# A minibinder against ribosomal protein uL22

The site on bacterial large ribosomal subunit protein uL22 posed a problem of mixed chemistry. Its helices and loops set aliphatic and aromatic side chains close to charged ones, and a binder had to accommodate both while paying for any water it stripped from polar groups. All structures and binding outcomes here were computed, not measured.

The target sequence was: MLIKAETKFVHQSPQKLRVVADAVRGRSPQEATIFLKHLPHRGAKVILKVLKQAIANAVNNHNLNRDGLTFSSLQVNQGPTYKRSRAAARGRGHAIQKKTSHIKIILEAKDDQSTKSQARKTNKTNKNGSKS

The starting binder, 83 residues long, was: SDEEEEAADAAGMVRPLTARELELTERNGEEASRIIERIWQRYPNASYRELKRRLRRELRRHGIPMLRKFTNILIVHIRQRRQ

Computed backbone of the complex, before any changes:
């Protein structure tokens, strides 16, 4: 089962956000939540918000276990770039470019509920057996 | 053990953190972040190696246990604030 959350038009460059994404993509979503929470970076707060939304969707809407969630994807894509003028600096009249990003998180969950039902039937069959 | 962790890192595998390791990060992460921010303000062109040395020294001086992996992440992200 895949659970998606996305936010678009983030006012942080894809390069800066990808550094954050790379730092947590190899971690579980639970570990990533803790790391992102304490990073001194606005981009980390945005990624954290998207991640929390994905986890909440899995837990609240699909009744999945938080500990069973893994990252299927954490993508940082380039969004629109726009320019702003600035006061003369270094005498070159250089335009300031503001890059944006799109963040998409896809979590994957195991389905353990059918296994639980199977285990109960197996235990009943073996009850009272003094056999090996 | 430390040997298993080093082998996993060399193979590009990331072991799950224990509940205690997560608790340490939750408890002390904000203070570690404030420390690296202060160091960066004082030394805004410091190298990765210098920031690592200073951050770990300050954490030790204040008795703040912290994961190496998280301190490395802090340093990478604070350097994105280049002037």
């Amino acid at each position: 089962m895949l659970i998606k959350a996305e936010t678009k038009f983030v006012h942080q460059s894809p390069q800066k956000l990808r550094v954050v994404a790379d730092a947590v993509r190899g971690r579980s979503p639970q570990e990533a939540t803790i790391f992102l929470k304490h990073l001194p970076h606005r981009g980390a707060k945005v990624i954290l918000k998207v991640l929390k939304q994905a986890i909440a969707n899995a837990v609240n809407n699909h009744n999945l276990n938080r500990d069973g969630l893994t990252f299927s994807s954490l993508q940082v894509n380039q969004g629109p770039t726009y320019k702003r003028s600035r006061a003369a600096a270094r005498g070159r009249g250089h335009a300031i470019q503001k890059k944006t990003s799109h963040i998409k998180i896809i979590l994957e969950a195991k389905d353990d509920q059918s296994t639980k039902s199977q285990a109960r039937k197996t235990n009943k069959t073996n009850k009272n057996g003094s056999k090996s | 053990s430390d040997e298993e962790e080093e082998a996993a890192d060399a193979a590009g595998m990331v072991r799950p953190l224990t509940a205690r390791e997560l608790e340490l990060t939750e408890r002390n992460g904000e203070e570690a972040s404030r420390i690296i921010e202060r160091i960066w303000q004082r030394y805004p062109n410091a190298s990765y190696r210098e920031l690592k040395r200073r951050l770990r020294r300050e954490l030790r001086r204040h008795g703040i246990p912290m994961l190496r992996k998280f301190t490395n992440i802090l340093i990478v992200h604070i350097r994105q604030r280049r002037q």

Each mutant was made from the best design so far, the template, and compared with it. All mutations were in the binder.

## Helix 4 and the loop before helix 2

Leu74Lys replaced a helix 4 leucine that rested on the target's Leu39 and Pro40. There was reason to expect much weaker binding. The mutant could not be placed reliably on the target, probably because a charge was costly to bury against those nonpolar residues.

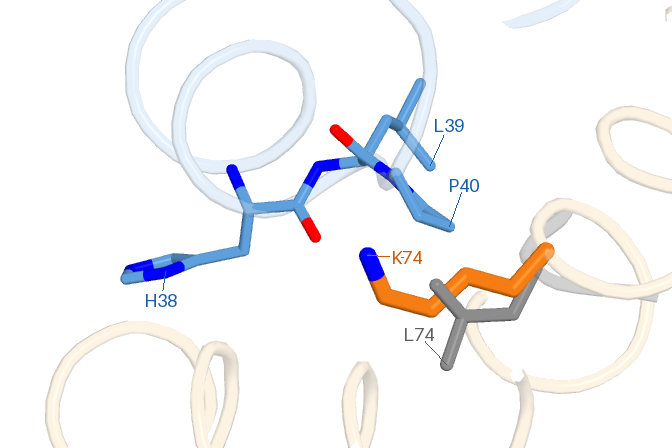
Leu74Lys is overlaid on the template's pose, with the old side chain gray, the new one orange, and target His38, Leu39 and Pro40 blue. In every panel, a dashed line is a polar contact in that particular model; some don't hold up in repeat predictions, and the text doesn't count them.

Arg15Trp changed a loop arginine that only grazed the target's Glu31. This mutant was predicted to engage the target far less strongly than the template, and it gave no trustworthy pose. So faint an original contact did not explain so large a loss.

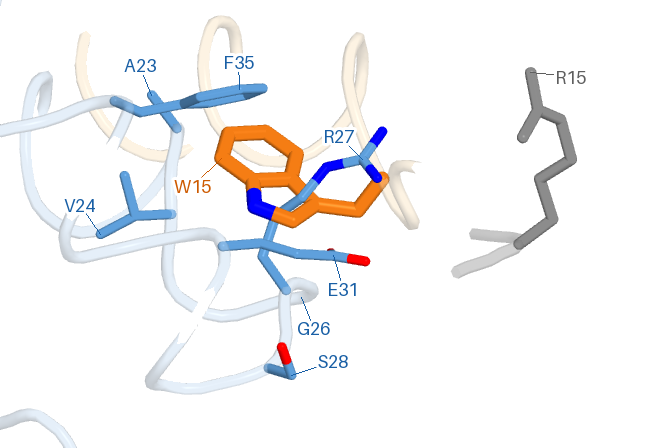
Arg15Trp is overlaid on the template's pose near target Arg27, Glu31 and Phe35.

Phe70Met removed a helix 4 ring that lay against the target's Phe35, His38 and Leu39. It was a large predicted loss for binding, leaving the docking uncertain. A flexible methionine presumably could not replace the broad, rigid face of the ring.

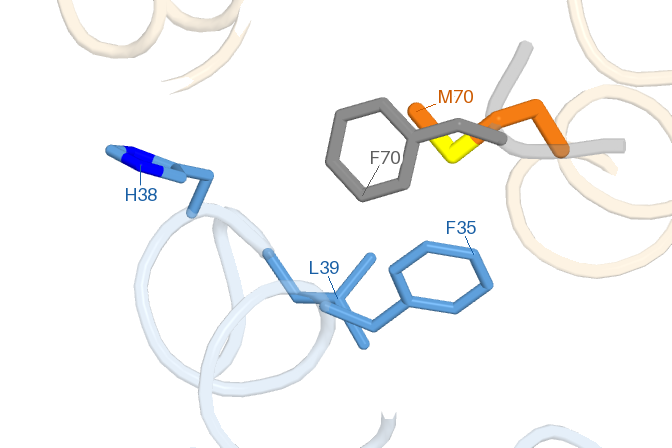
Phe70Met is laid onto the template's pose beside target Phe35, His38 and Leu39.

Leu17Phe enlarged a loop residue that touched the target's Glu31 and Phe35 and made a backbone hydrogen bond to that glutamate. The computed outcome was negative for binding. No dependable complex emerged, perhaps because the ring fitted poorly where the leucine had sat.

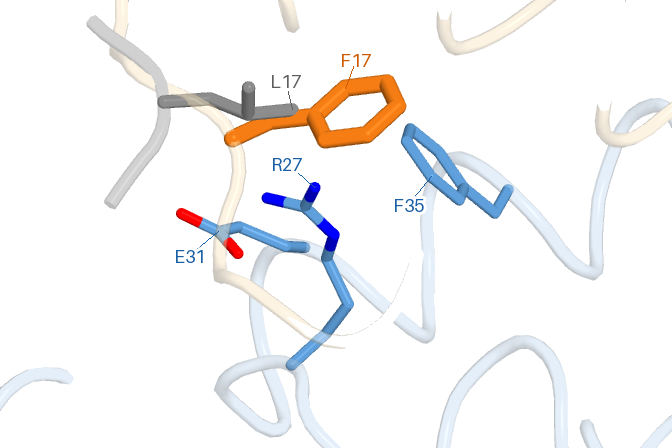
Leu17Phe is laid onto the template's pose beside target Arg27, Glu31 and Phe35.

His77Glu put an acid on helix 4 where histidine had contacted the target's Val20 and Leu39. The prediction was for a much worse binder, with no well-defined pose. Those hydrocarbon side chains probably offered a carboxylate nothing in exchange for its water.

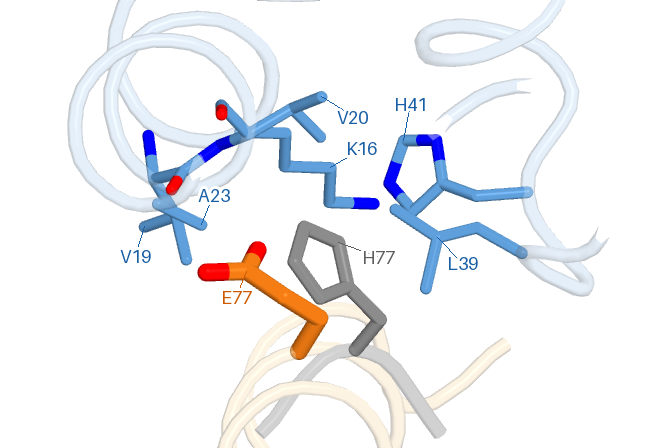
His77Glu is overlaid on the template's pose near target Val19, Val20, Leu39 and His41.

Leu17Val shortened the loop leucine that met the target's Glu31 and Phe35. Binding was expected to be far weaker, and the binder's placement was unresolved. Since phenylalanine had also lost ground, the position seemed to need leucine's reach and shape as well as its hydrophobicity. The starting design remained the template.

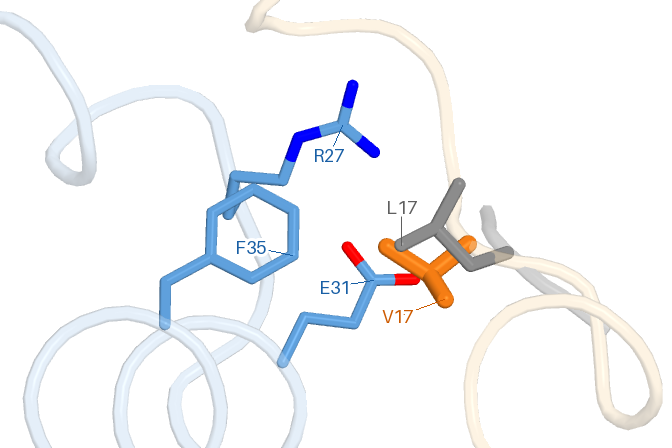
Leu17Val is overlaid on the template's pose near target Arg27, Glu31 and Phe35.

## Along the face of helix 4

Gln80Ile replaced a polar side chain lying against the target's Val19. The mutant was predicted to engage the target far more strongly, and it became the template. Ile80 contacted target Lys16, Val19 and His41, and its branched hydrocarbon probably suited the valine and the lysine's aliphatic stem better than an amide had.

The pose also shifted, which may have contributed. The binder's Met13 gained a backbone hydrogen bond to target Arg27, while its Ser33 and Trp40 settled against target His38 and Pro40, respectively. Binder Leu17 and Thr25 drew away from target Phe35, and binder Leu22 from target Glu31.

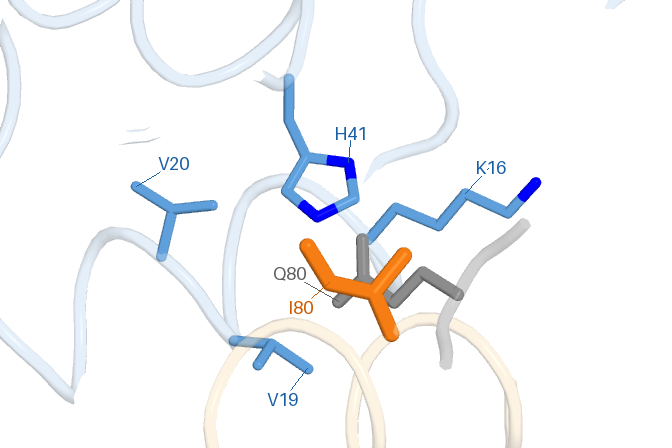
Gln80Ile is shown with target Lys16, Val19, Val20 and His41.

Lys69Leu changed a lysine that scarcely reached the target's Phe35. It was a predicted gain for binding and was carried forward. Leu69 now lay against that ring, and the nonpolar contact apparently outweighed the loss of the hydrogen bond between binder Met13 and target Arg27.

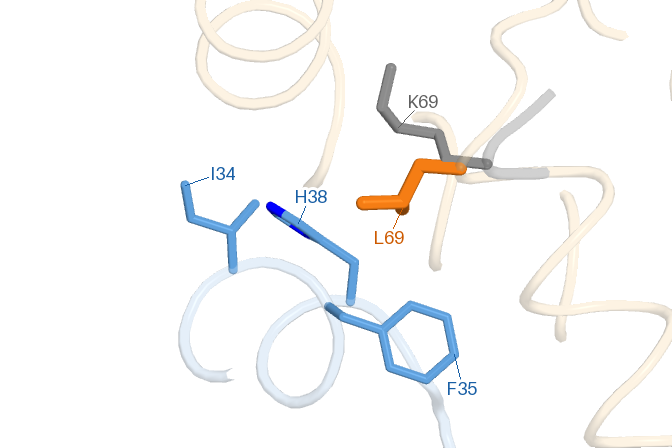
Lys69Leu is shown with target Ile34, Phe35 and His38.

His77Leu replaced a histidine that, in this template, had no persistent contact with the target. The computed outcome was positive for binding, and the mutation joined the template. Leu77 covered target Leu39 and Pro40, plausibly shielding them from water. The gain came even though binder Thr25 and Glu26 let go of target Ile34, and Glu26 lost its salt bridge to target Lys37.

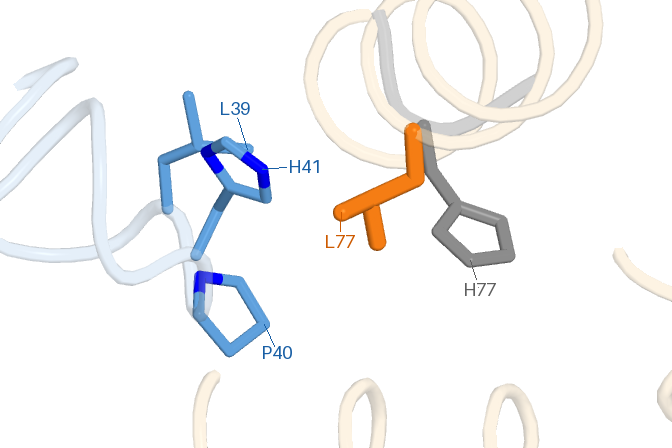
His77Leu is shown with target Leu39, Pro40 and His41.

Leu69Met exchanged the leucine on the target's Phe35 for a longer, more flexible chain. By prediction, it was a neutral change, so leucine stayed. Met69 reached target Ile34 as well as Phe35, while binder Leu22 regained target Glu31 and binder Glu26 regained target Ile34. Covering the ring may have been what mattered, and either side chain did that.

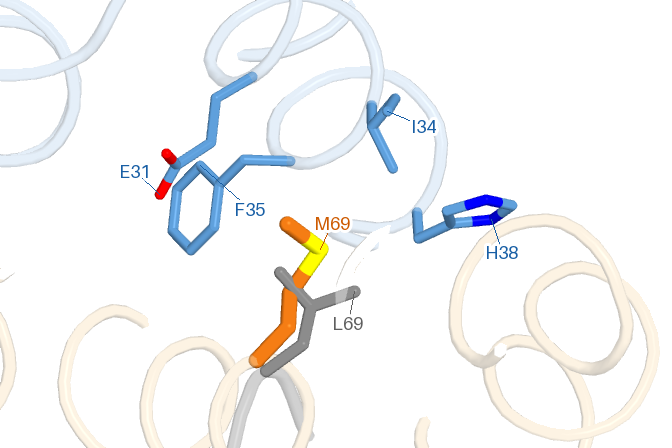
Leu69Met is shown with target Glu31, Ile34, Phe35 and His38.

Leu77Asn put an amide of similar size in place of the leucine on the target's Leu39 and Pro40. There was reason to expect much weaker binding. Asn77 only brushed those residues, and binder Gln83 lost contact with target Gln15. Together with the glutamate and histidine results, this suggested that polar groups were poorly suited to position 77.

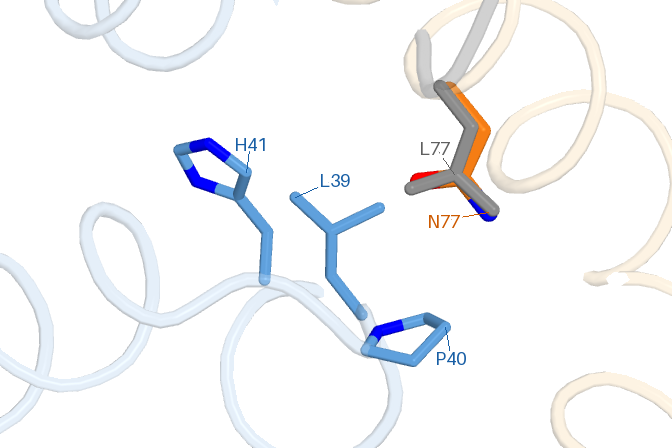
Leu77Asn is shown with target Leu39, Pro40 and His41.

Val76Phe enlarged a valine seated against the target's Phe35 and Leu39. The mutant was modelled as binding far less strongly than the template. The ring spread over target Val19, Val20, Ala23, Leu39 and His41, and binder Thr25 and Leu69 picked up target Ile34. However, binder Leu77 lost target Leu39, and binder Ile80 lost target Lys16 and Val19. The ring probably made its contacts by displacing neighbours that fitted better.

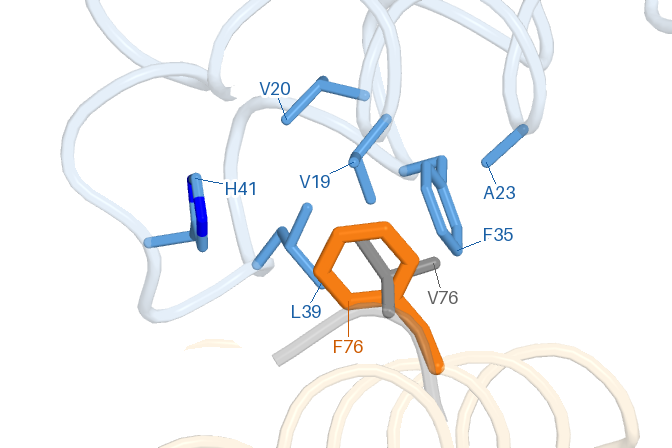
Val76Phe is shown with target Val19, Val20, Ala23, Phe35, Leu39 and His41.

Leu77Met substituted a thioether chain for the leucine covering the target's Leu39 and Pro40. It was predicted to be binding-neutral and was not kept. Methionine held the same contacts, consistent with a position that needed nonpolar bulk but allowed some variation in shape.

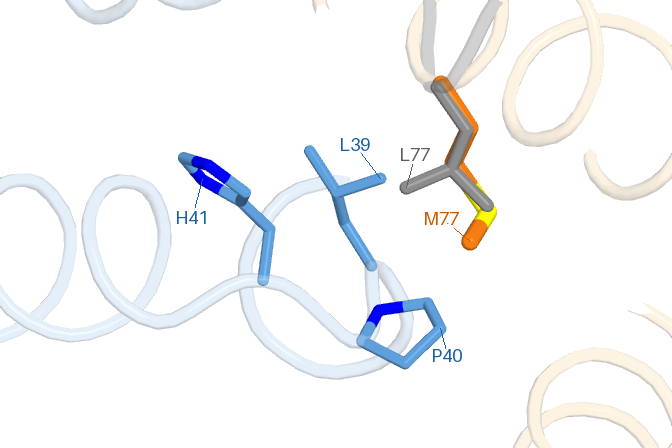
Leu77Met is shown with target Leu39, Pro40 and His41.

Val76Ile added a single carbon to the valine touching the target's Phe35 and Leu39. Against the template, the computed outcome was flat, and valine stayed. Ile76 kept those contacts and reached target Ala23, so there seemed to be room for modest growth, though not for a phenyl ring.

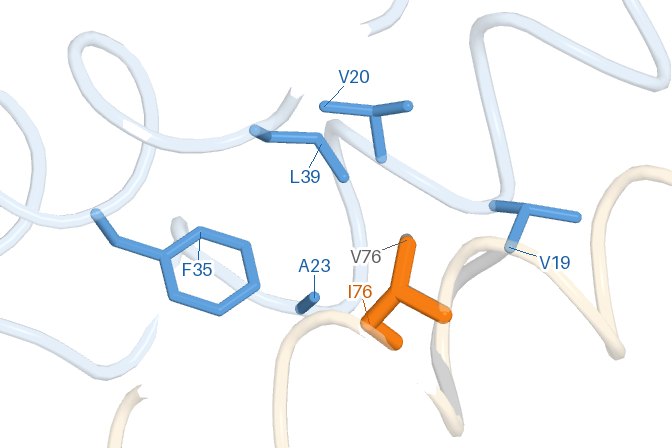
Val76Ile is shown with target Val19, Val20, Ala23, Phe35 and Leu39.

## Helix 2 and the rim around the target's Phe35

Glu30Thr removed a helix 2 acid that only skimmed the target's Lys37 and His38. The prediction was for a neutral change, and the template stood. Thr30 still just grazed the histidine, while binder Val76 gained contact with target Val20. The glutamate's charge had probably contributed little from so peripheral a position.

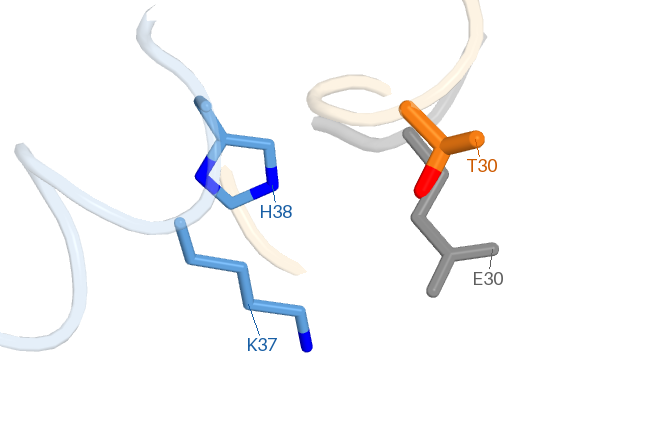
Glu30Thr is shown with target Lys37 and His38.

Thr25Ile altered another helix 2 residue, one in marginal contact with the target's Ile34 and His38. Binding was expected to be neither stronger nor weaker, so threonine was retained. Ile25 leaned on target Ile34 and binder Leu69 met target His38, but these contacts may have been too exposed to add much.

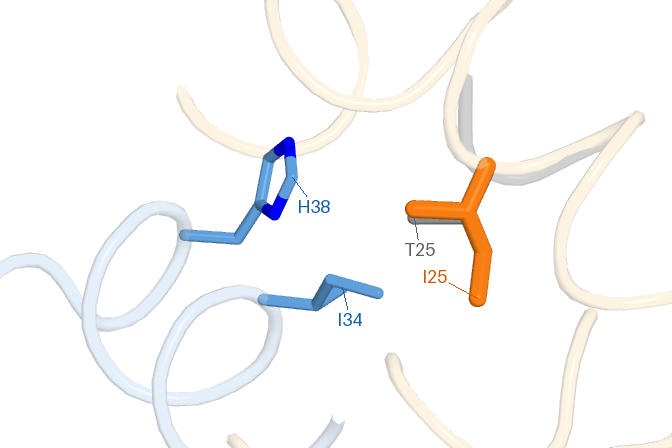
Thr25Ile is shown with target Ile34 and His38.

Asn72Phe placed a ring on helix 4 where asparagine had hardly reached the target's Arg27 and Phe35. The mutant was predicted to engage the target about as strongly as the template and was set aside. Phe72 contacted target Ala23 and Phe35, and binder Met13 met target Arg27. The contacts did not explain the absence of a gain.

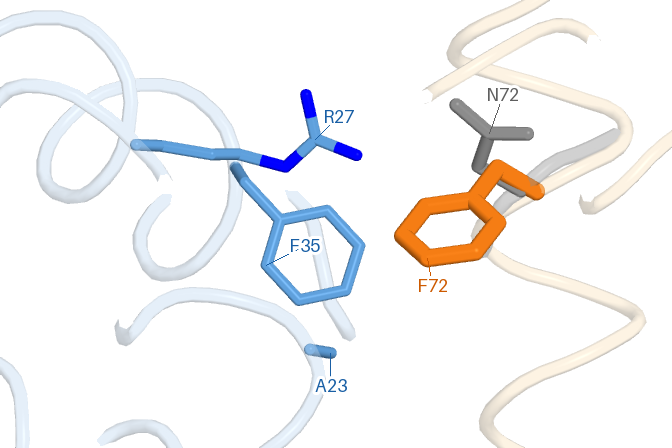
Asn72Phe is shown with target Ala23, Arg27 and Phe35.

Leu69Phe exchanged the leucine on the target's Phe35 for an aromatic residue. It was computed to be binding-neutral, and leucine remained. Phe69 spanned target Ile34, Phe35 and His38, and binder Gly29 gained a backbone hydrogen bond to that histidine. As with methionine, extra reach seemed to matter little once the target's ring was covered.

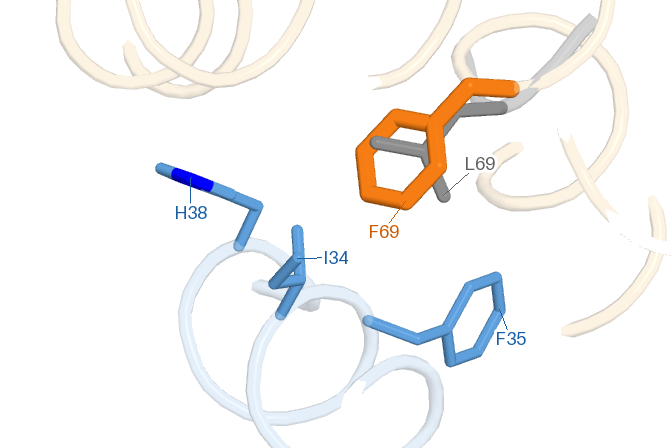
Leu69Phe is shown with target Ile34, Phe35 and His38.

## The interface as a whole

The best design of the series carried Lys69Leu, His77Leu and Gln80Ile. Its predicted binding ranked far above that of the starting design, and its interface was modelled with confidence.

Its sequence was: SDEEEEAADAAGMVRPLTARELELTERNGEEASRIIERIWQRYPNASYRELKRRLRRELRRHGIPMLRLFTNILIVLIRIRRQ

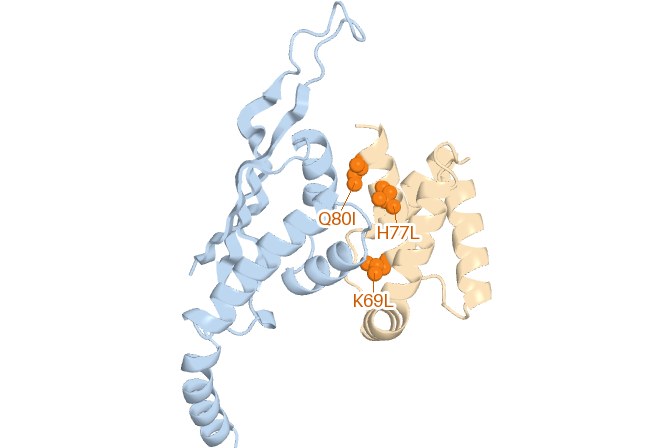
The whole final complex is shown with the target pale blue, the binder pale orange, and the binder's Leu69, Leu77 and Ile80 as orange spheres.

The predictions favored a continuous nonpolar face on the binder's helix 4. Position 80 did best with isoleucine, set among target Lys16, Val19, Val20 and His41. Position 77 wanted leucine or methionine over target Leu39 and Pro40, and position 69 accepted leucine, methionine or phenylalanine on target Phe35. Between them, position 76 suited valine or isoleucine, and the unmutated Ile73 lay on target Phe35, His38 and Leu39. Around this core, binder Leu17 and Ser33 made hydrogen bonds to target Glu31 and His38, respectively, binder Glu37 met target Pro40, and binder Gln83 rested on target Gln15, Lys16 and Val19.

The predictions argued against polar or charged residues at binder position 77, lysine at 74 and a bulky ring at 76. They also favored keeping the binder's Arg15, Leu17, Phe70 and Leu74, although these were tested only in the starting pose, and of them only Leu17 remained a steady contact in the final one. Added bulk at the rim brought no predicted benefit. What this target appeared to reward was aliphatic side chains that covered its nonpolar surface without crowding one another.